The target was the MazG nucleotide pyrophosphohydrolase domain protein from Clostridiaceae.

Target sequence: MSIEDYVNLKIKEMVNDAHRNAIDHGFWEEEQNIITKMCVKEFENEEIKAVKRAFMCQRLMLIVSEVSEAVNALRKDDKENYAEELADIILRTSDTSLGDTVDIEKEIKKKMKKNRSRPYKHGKVF

Starting binder sequence: VSPDEPLIMLLDKFREEFFAPLSEVSNSPRGKEAKKLSARILDDEYRRAKKKVEKFLAEEEADAQ

The two are predicted to dock like this:
């Protein structure tokens, strides 16, 4: 196993663990129940998509909440709480990505490869 | 709490951008139910996030006195 393959496996483990913990604590239960009920009542795909999108946005707002707590920690010079809130952002994003069927490890690799070739200061001369 | 607070402005922007796609859902009885559920979910989380930010800001203001 290459060092790169080992690192990729560790990222996948973290993402899976974050999502499993969220499921075990009921964070996906309301969405599952509502979507199941809509399927039983034979809602159209467009109607189900609208509700799924609302839950996706709800999870994004939860990430913004963690950013807000990180900002508050900076204002109080609370380095320990700041580090904790950065970890919460990563873990909540990991949970969200797997629940939304996003391969976040693949997207991170793709973005890092792209960033190696980007221009100095995003191509700006000033 | 000021409406110009950057975190409040970010939450308000999220709310505005997420309502536009709901106009694409039909106005059938089921479509109206889906729109209502979607709007409730978005408004509920928007209110919770906003209250959290406002609470932190209010604590900051009280500490400054």

All structures and effects described here were computed predictions, and none was measured in a laboratory.

## Design 1

Substituting F to W at position 18 and R to K at position 30 of the binder was classified as affinity-neutral in the prediction. The starting binder had no reliably modelled pose. In the variant, W18 in helix 1 lay against target C57 and M61, while K30 in helix 2 met target F43 and hydrogen-bonded to the backbone of target K41 and E42. These contacts brought no clear advantage, and the starting binder remained the template, the best design so far and the basis for the next.

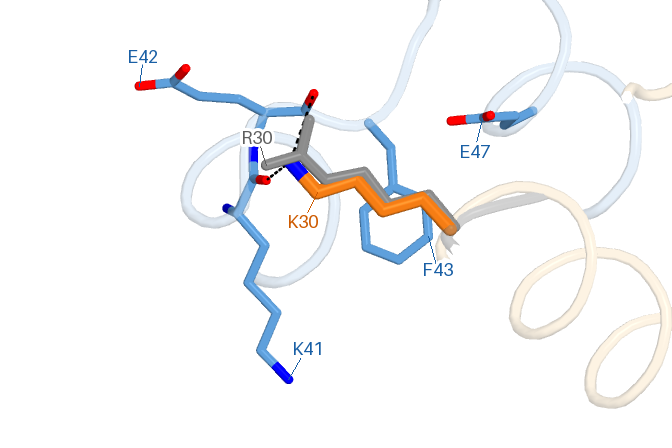
R to K at binder position 30 is shown with target K41, E42, F43 and E47 (old side chain gray, new orange, target residues blue). Dashes in these pictures mark polar contacts in a single prediction; the text goes by what most predictions agree on, which may be fewer bonds.

## Design 2

The variant with E to L at position 24 and E to R at position 33 was predicted to bind worse and was dropped. Each helix lost an acidic side chain, but neither template nor variant could be placed reliably on the target, so the cause remained unclear.

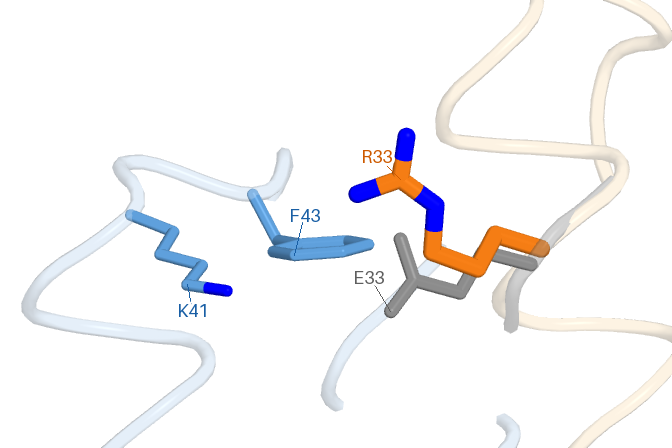
E to R at binder position 33 is shown with target K41 and F43.

## Design 3

R to K at position 30 with E to Q at position 45 was computed to be a probable wash. The first substitution preserved a positive charge in helix 2 and the second removed a negative one. The binding mode stayed unresolved, and the template was unchanged.

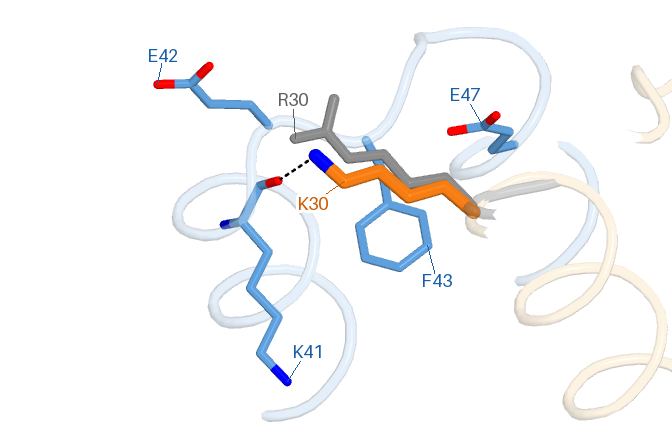
R to K at binder position 30 is shown with target K41, E42, F43 and E47.

## Design 4

K to S at position 13 with A to V at position 49 had no appreciable effect on predicted binding. Shortening a side chain in helix 1 and enlarging one in helix 2 left the pose uncertain, and the pair was not carried forward.

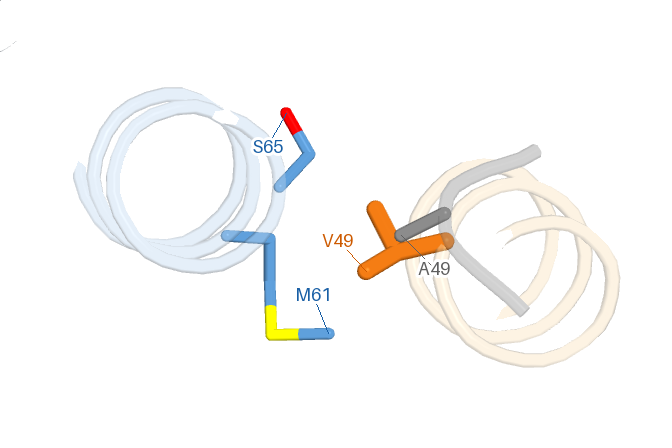
A to V at binder position 49 is shown with target M61 and S65.

## Design 5

Adding R to I at position 15 and L to K at position 42 was expected to make binding weaker. Lysine put a charge where a nonpolar side chain had been, which is costly if the site is buried. Without a dependable pose this remained conjecture, and the template was retained.

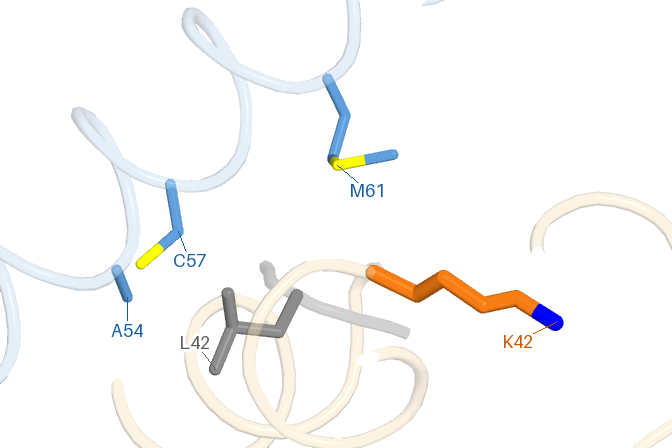
L to K at binder position 42 is shown with target A54, C57 and M61.

## Design 6

I to H at position 41 with K to Y at position 52 was classified as affinity-reducing in the prediction and was discarded. Helix 2 exchanged an aliphatic and a charged side chain for polar aromatic rings. No trustworthy contacts were available to explain the decline.

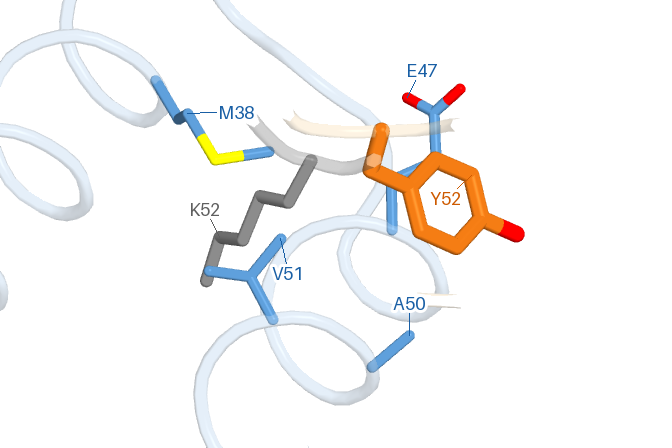
K to Y at binder position 52 is shown with target M38, E47, A50 and V51, with the old binder laid onto the new pose.

## Design 7

The variant with R to K at position 48 gave neither gain nor loss in predicted binding. The template's pose was uncertain, and in the variant K48 in helix 2 made no persistent contact with the target. A charge-preserving exchange at such a site plausibly mattered little, and the template stood.

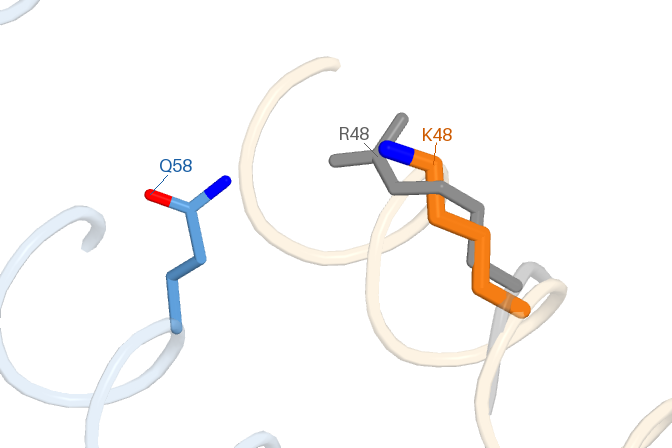
R to K at binder position 48 is shown with target Q58.

## Design 8

E to V at position 33 with A to H at position 34 was modelled as a probable impairment and was set aside. Both new residues favor helices less than those they replaced, which may have unsettled helix 2, although the pose was too uncertain to offer an explanation from contacts.

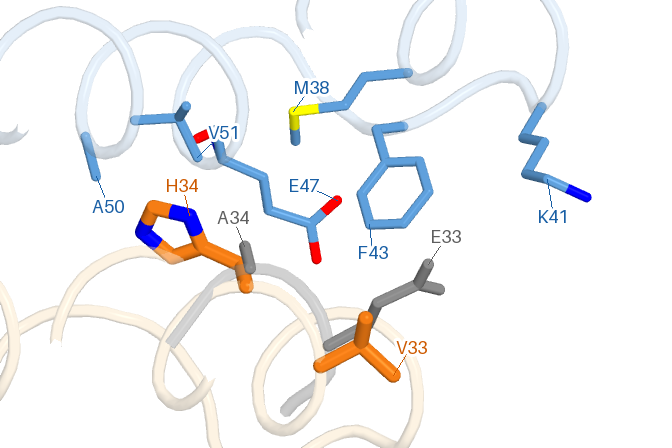
E to V at binder position 33 and A to H at position 34 are shown with target M38, K41, F43, E47, A50 and V51.

## Design 9

F to M at position 14 was strongly favorable for predicted binding. Whereas the template had no settled placement, the variant adopted a defined pose, with M14 in helix 1 packed against target L60 and M61. Methionine is nonpolar like phenylalanine but slimmer and more flexible, and it probably fitted this hydrophobic helical surface more easily than a rigid ring. The gain belonged to this substitution alone, and the design became the template.

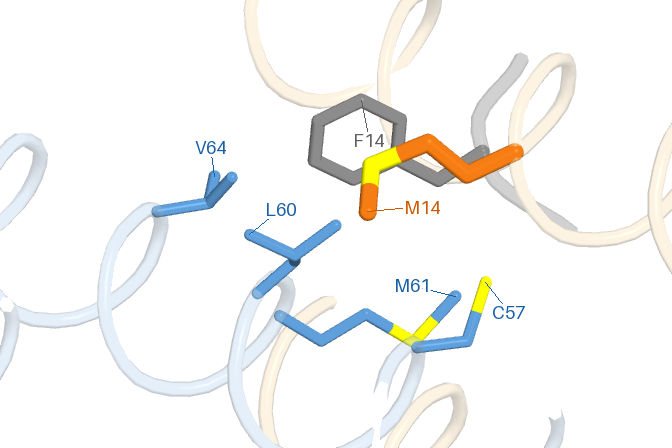
F to M at binder position 14 is shown with target C57, L60, M61 and V64.

## Design 10

Introducing R to V at position 15 and E to Q at position 59 was expected to weaken binding greatly. In the template, R15 in helix 1 only grazed target M61, and E59 in helix 2 only grazed target N72. The variant nevertheless lost its defined pose and was rejected. Such marginal contacts did not account for so large an effect.

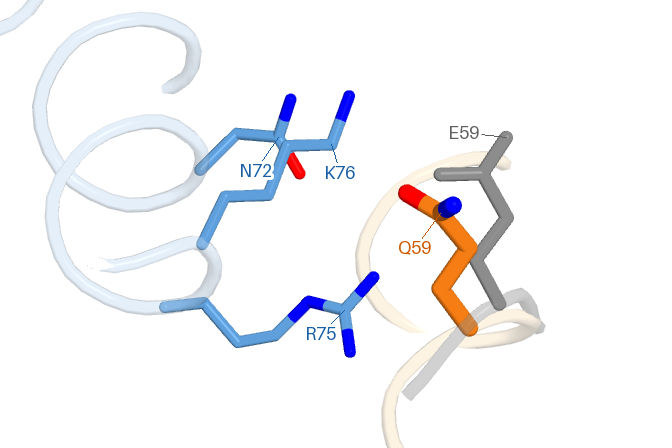
E to Q at binder position 59 is shown with target N72, R75 and K76.

## Design 11

L to M at position 10 with R to A at position 30 was classified as strongly affinity-reducing in the prediction. Binder L10 in helix 1 had merely brushed target V64, whereas binder R30 had rested on target F43 and hydrogen-bonded to the backbone of target K41 and E42. The variant had no reliable pose and was not kept. Alanine was probably too short to hold this target loop, although the substitutions were not tested separately.

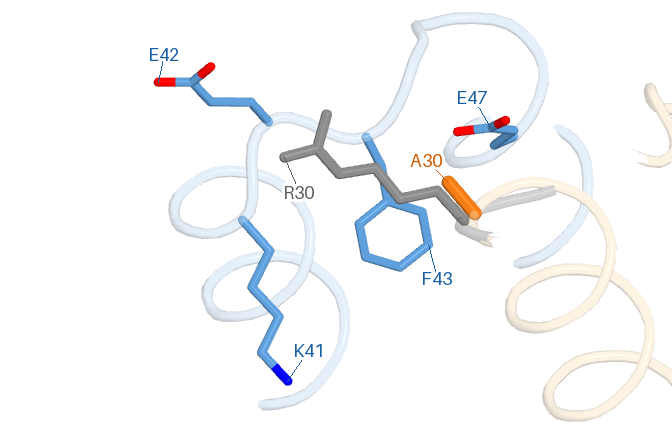
R to A at binder position 30 is shown with target K41, E42, F43 and E47.

## Design 12

The variant with S to A at position 38 and L to F at position 42 was predicted to bind better and was kept as the template. In helix 2, S38 had hydrogen-bonded to the backbone of target A50, while A38 instead packed against target A50 and V51. Binder F42 covered target C57 and M61, as leucine had. Both patches are nonpolar, so removing a hydroxyl, enlarging the hydrophobic side chain, or both may have helped.

Elsewhere, binder V25, A34 and L37 gained packing against target E47, F43 and I34, respectively. The improvement came despite binder D4 and E60 losing their salt bridges to target R75.

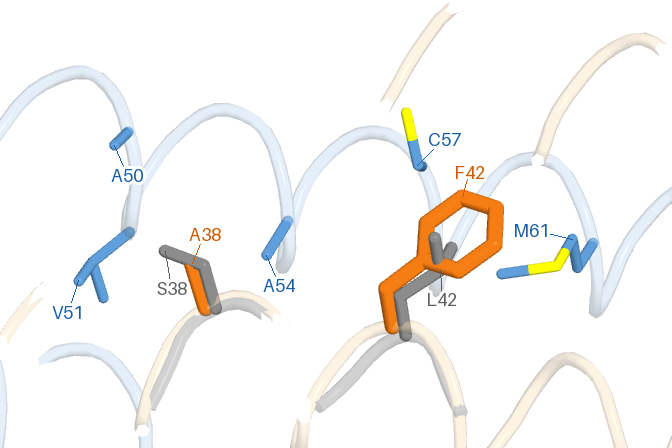
S to A at binder position 38 and L to F at position 42 are shown with target A50, V51, A54, C57 and M61.

## Design 13

R to L at position 30 with L to Y at position 37 was computed to be a probable impairment, and a large one. Binder R30 had engaged target F43 and the backbone of target K41, and binder L37 had nestled against target I34 and V51. The variant could no longer be placed with confidence and was dropped. Leucine cannot donate a side-chain hydrogen bond, and tyrosine may have crowded its site; either could have been responsible.

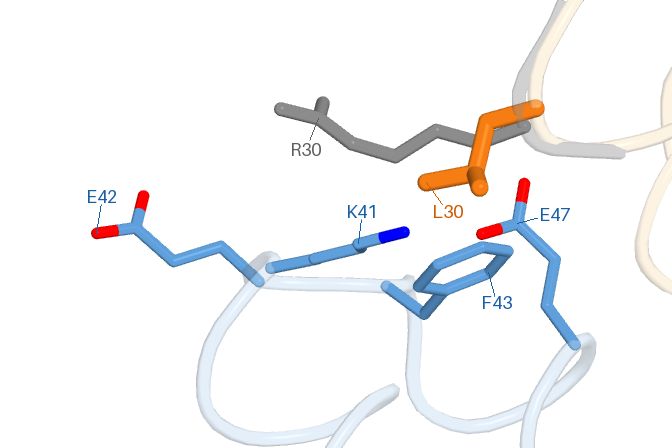
R to L at binder position 30 is shown with target K41, E42, F43 and E47, with the variant laid onto the earlier design's pose.

## Design 14

R to K at position 30 with A to V at position 49 was favorable for predicted binding, and this design became the template. Binder K30 preserved arginine's contacts with target F43 and the backbone of target K41. Binder A49 had scarcely reached target M61 and S65, whereas V49 packed against both. Nearby, binder K52 went from packing against target S65 to hydrogen-bonding with it.

The contacts suggested that valine filled spare space, but its contribution was not isolated. Each substitution had appeared in neutral pairs earlier (designs 1, 3 and 4), so the benefit may have required an already established pose.

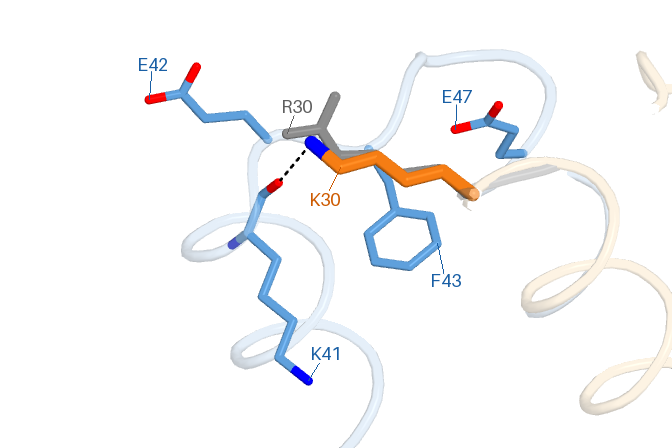
R to K at binder position 30 is shown with target K41, E42, F43 and E47.

## Design 15

Adding D to N at position 4 and E to K at position 59 was expected to leave binding essentially no different. Binder D4 had skimmed target S68 and V71, while N4 hydrogen-bonded to that serine, and binder L7 gained packing against target V64. Position 59 stayed at the fringe of target R75. The new hydrogen bond possibly just replaced one to water, and the template was retained.

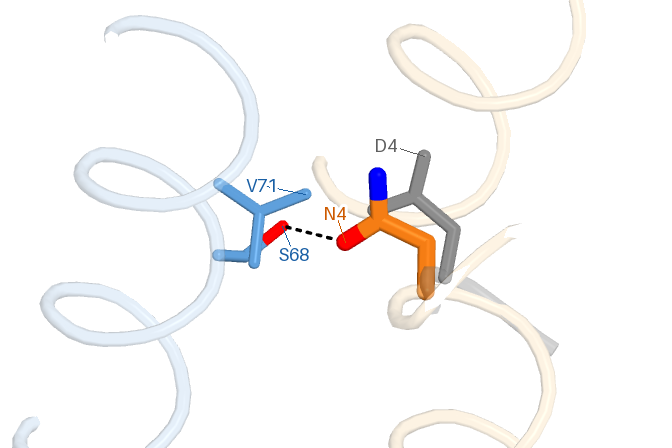
D to N at binder position 4 is shown with target S68 and V71.

## Design 16

E to Q at position 45 with K to A at position 51 was classified as affinity-neutral in the prediction. Binder Q45 lay against target Q58, M61 and L62 just as glutamate had, suggesting that shape mattered more than charge there. Position 51 had no lasting target contact with either side chain. Neither substitution was carried forward.

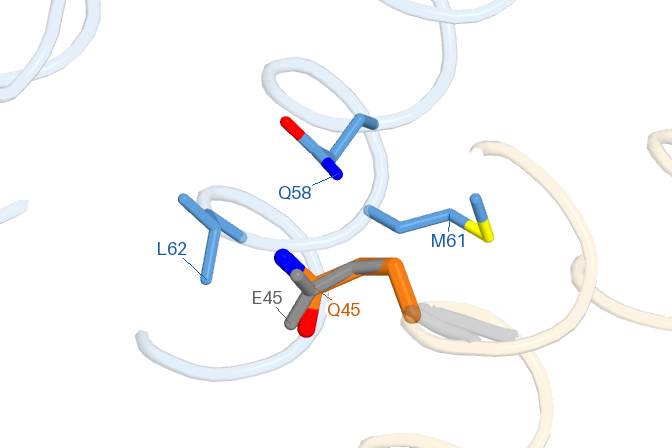
E to Q at binder position 45 is shown with target Q58, M61 and L62.

## Design 17

The variant with E to G at position 33 and E to Y at position 59 was predicted to bind far worse and was dropped. Binder E33 had leaned on target F43, a contact that glycine lost, while Y59 touched target R75 as lightly as glutamate had. In helix 1, M14 and F18 gained packing against target V64 and C57, respectively, but P3 lost its packing against target V71, as did L7 against target V67 and S68. Glycine may have both released the target loop and loosened helix 2, though a role for tyrosine could not be excluded.

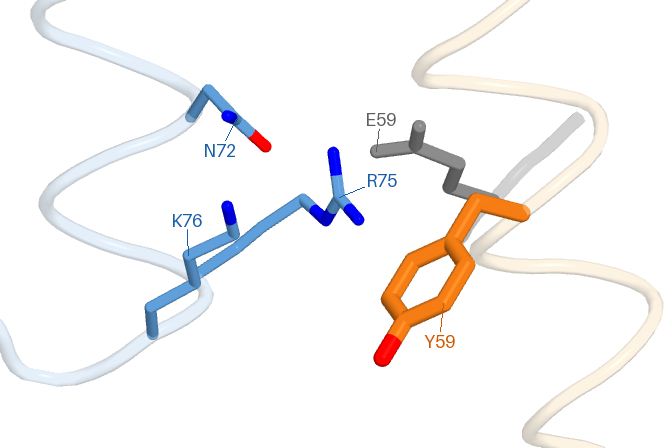
E to Y at binder position 59 is shown with target N72, R75 and K76.

## Final design and target preferences

Design 14 was the best overall, with a confidently modelled interface and far better predicted binding than the start. It carried F to M at position 14, R to K at position 30, S to A at position 38, L to F at position 42 and A to V at position 49.

Final binder sequence: VSPDEPLIMLLDKMREEFFAPLSEVSNSPKGKEAKKLAARIFDDEYRRVKKKVEKFLAEEEADAQ

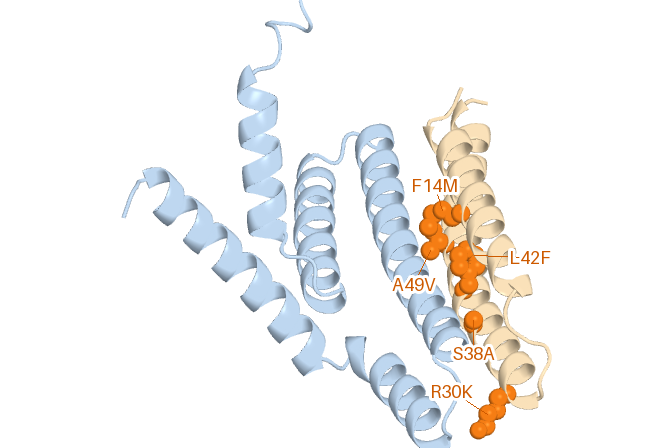
The whole final complex is shown with the target pale blue, the binder pale orange and the side chains that differ from the start as orange spheres.

The predictions favored a largely nonpolar face around target M61, formed by binder L11, M14, F42, Y46 and V49, with glutamate or glutamine alongside at position 45. Flexible methionine in place of phenylalanine at position 14 was the only gain traced to a single substitution. Binder F18, L37, the small A38 and I41 extended this face over the region of target V51, A54 and F55, while binder P3 and L7 covered target V67, S68 and V71.

Polar contacts flanked this core. At one end, the predictions favored a long, basic hydrogen-bond donor, lysine or arginine, at binder position 30 to reach the backbone of target K41, with binder E33 and A34 against target F43. At the other, binder K52 and D63 formed salt bridges with target E69 and R75, respectively, and binder F56 packed against target S68, E69 and N72.

The changes to avoid were inferred from pairs and so remained tentative individually. At the interface, the predictions disfavored designs with alanine or leucine at binder position 30, glycine, valine or arginine at 33, bulky polar rings at 34, 37, 41 or 52, or lysine at 42. Both designs that replaced binder R15 with a branched nonpolar residue also fared worse, so even a residue with little target contact could not be assumed free to change.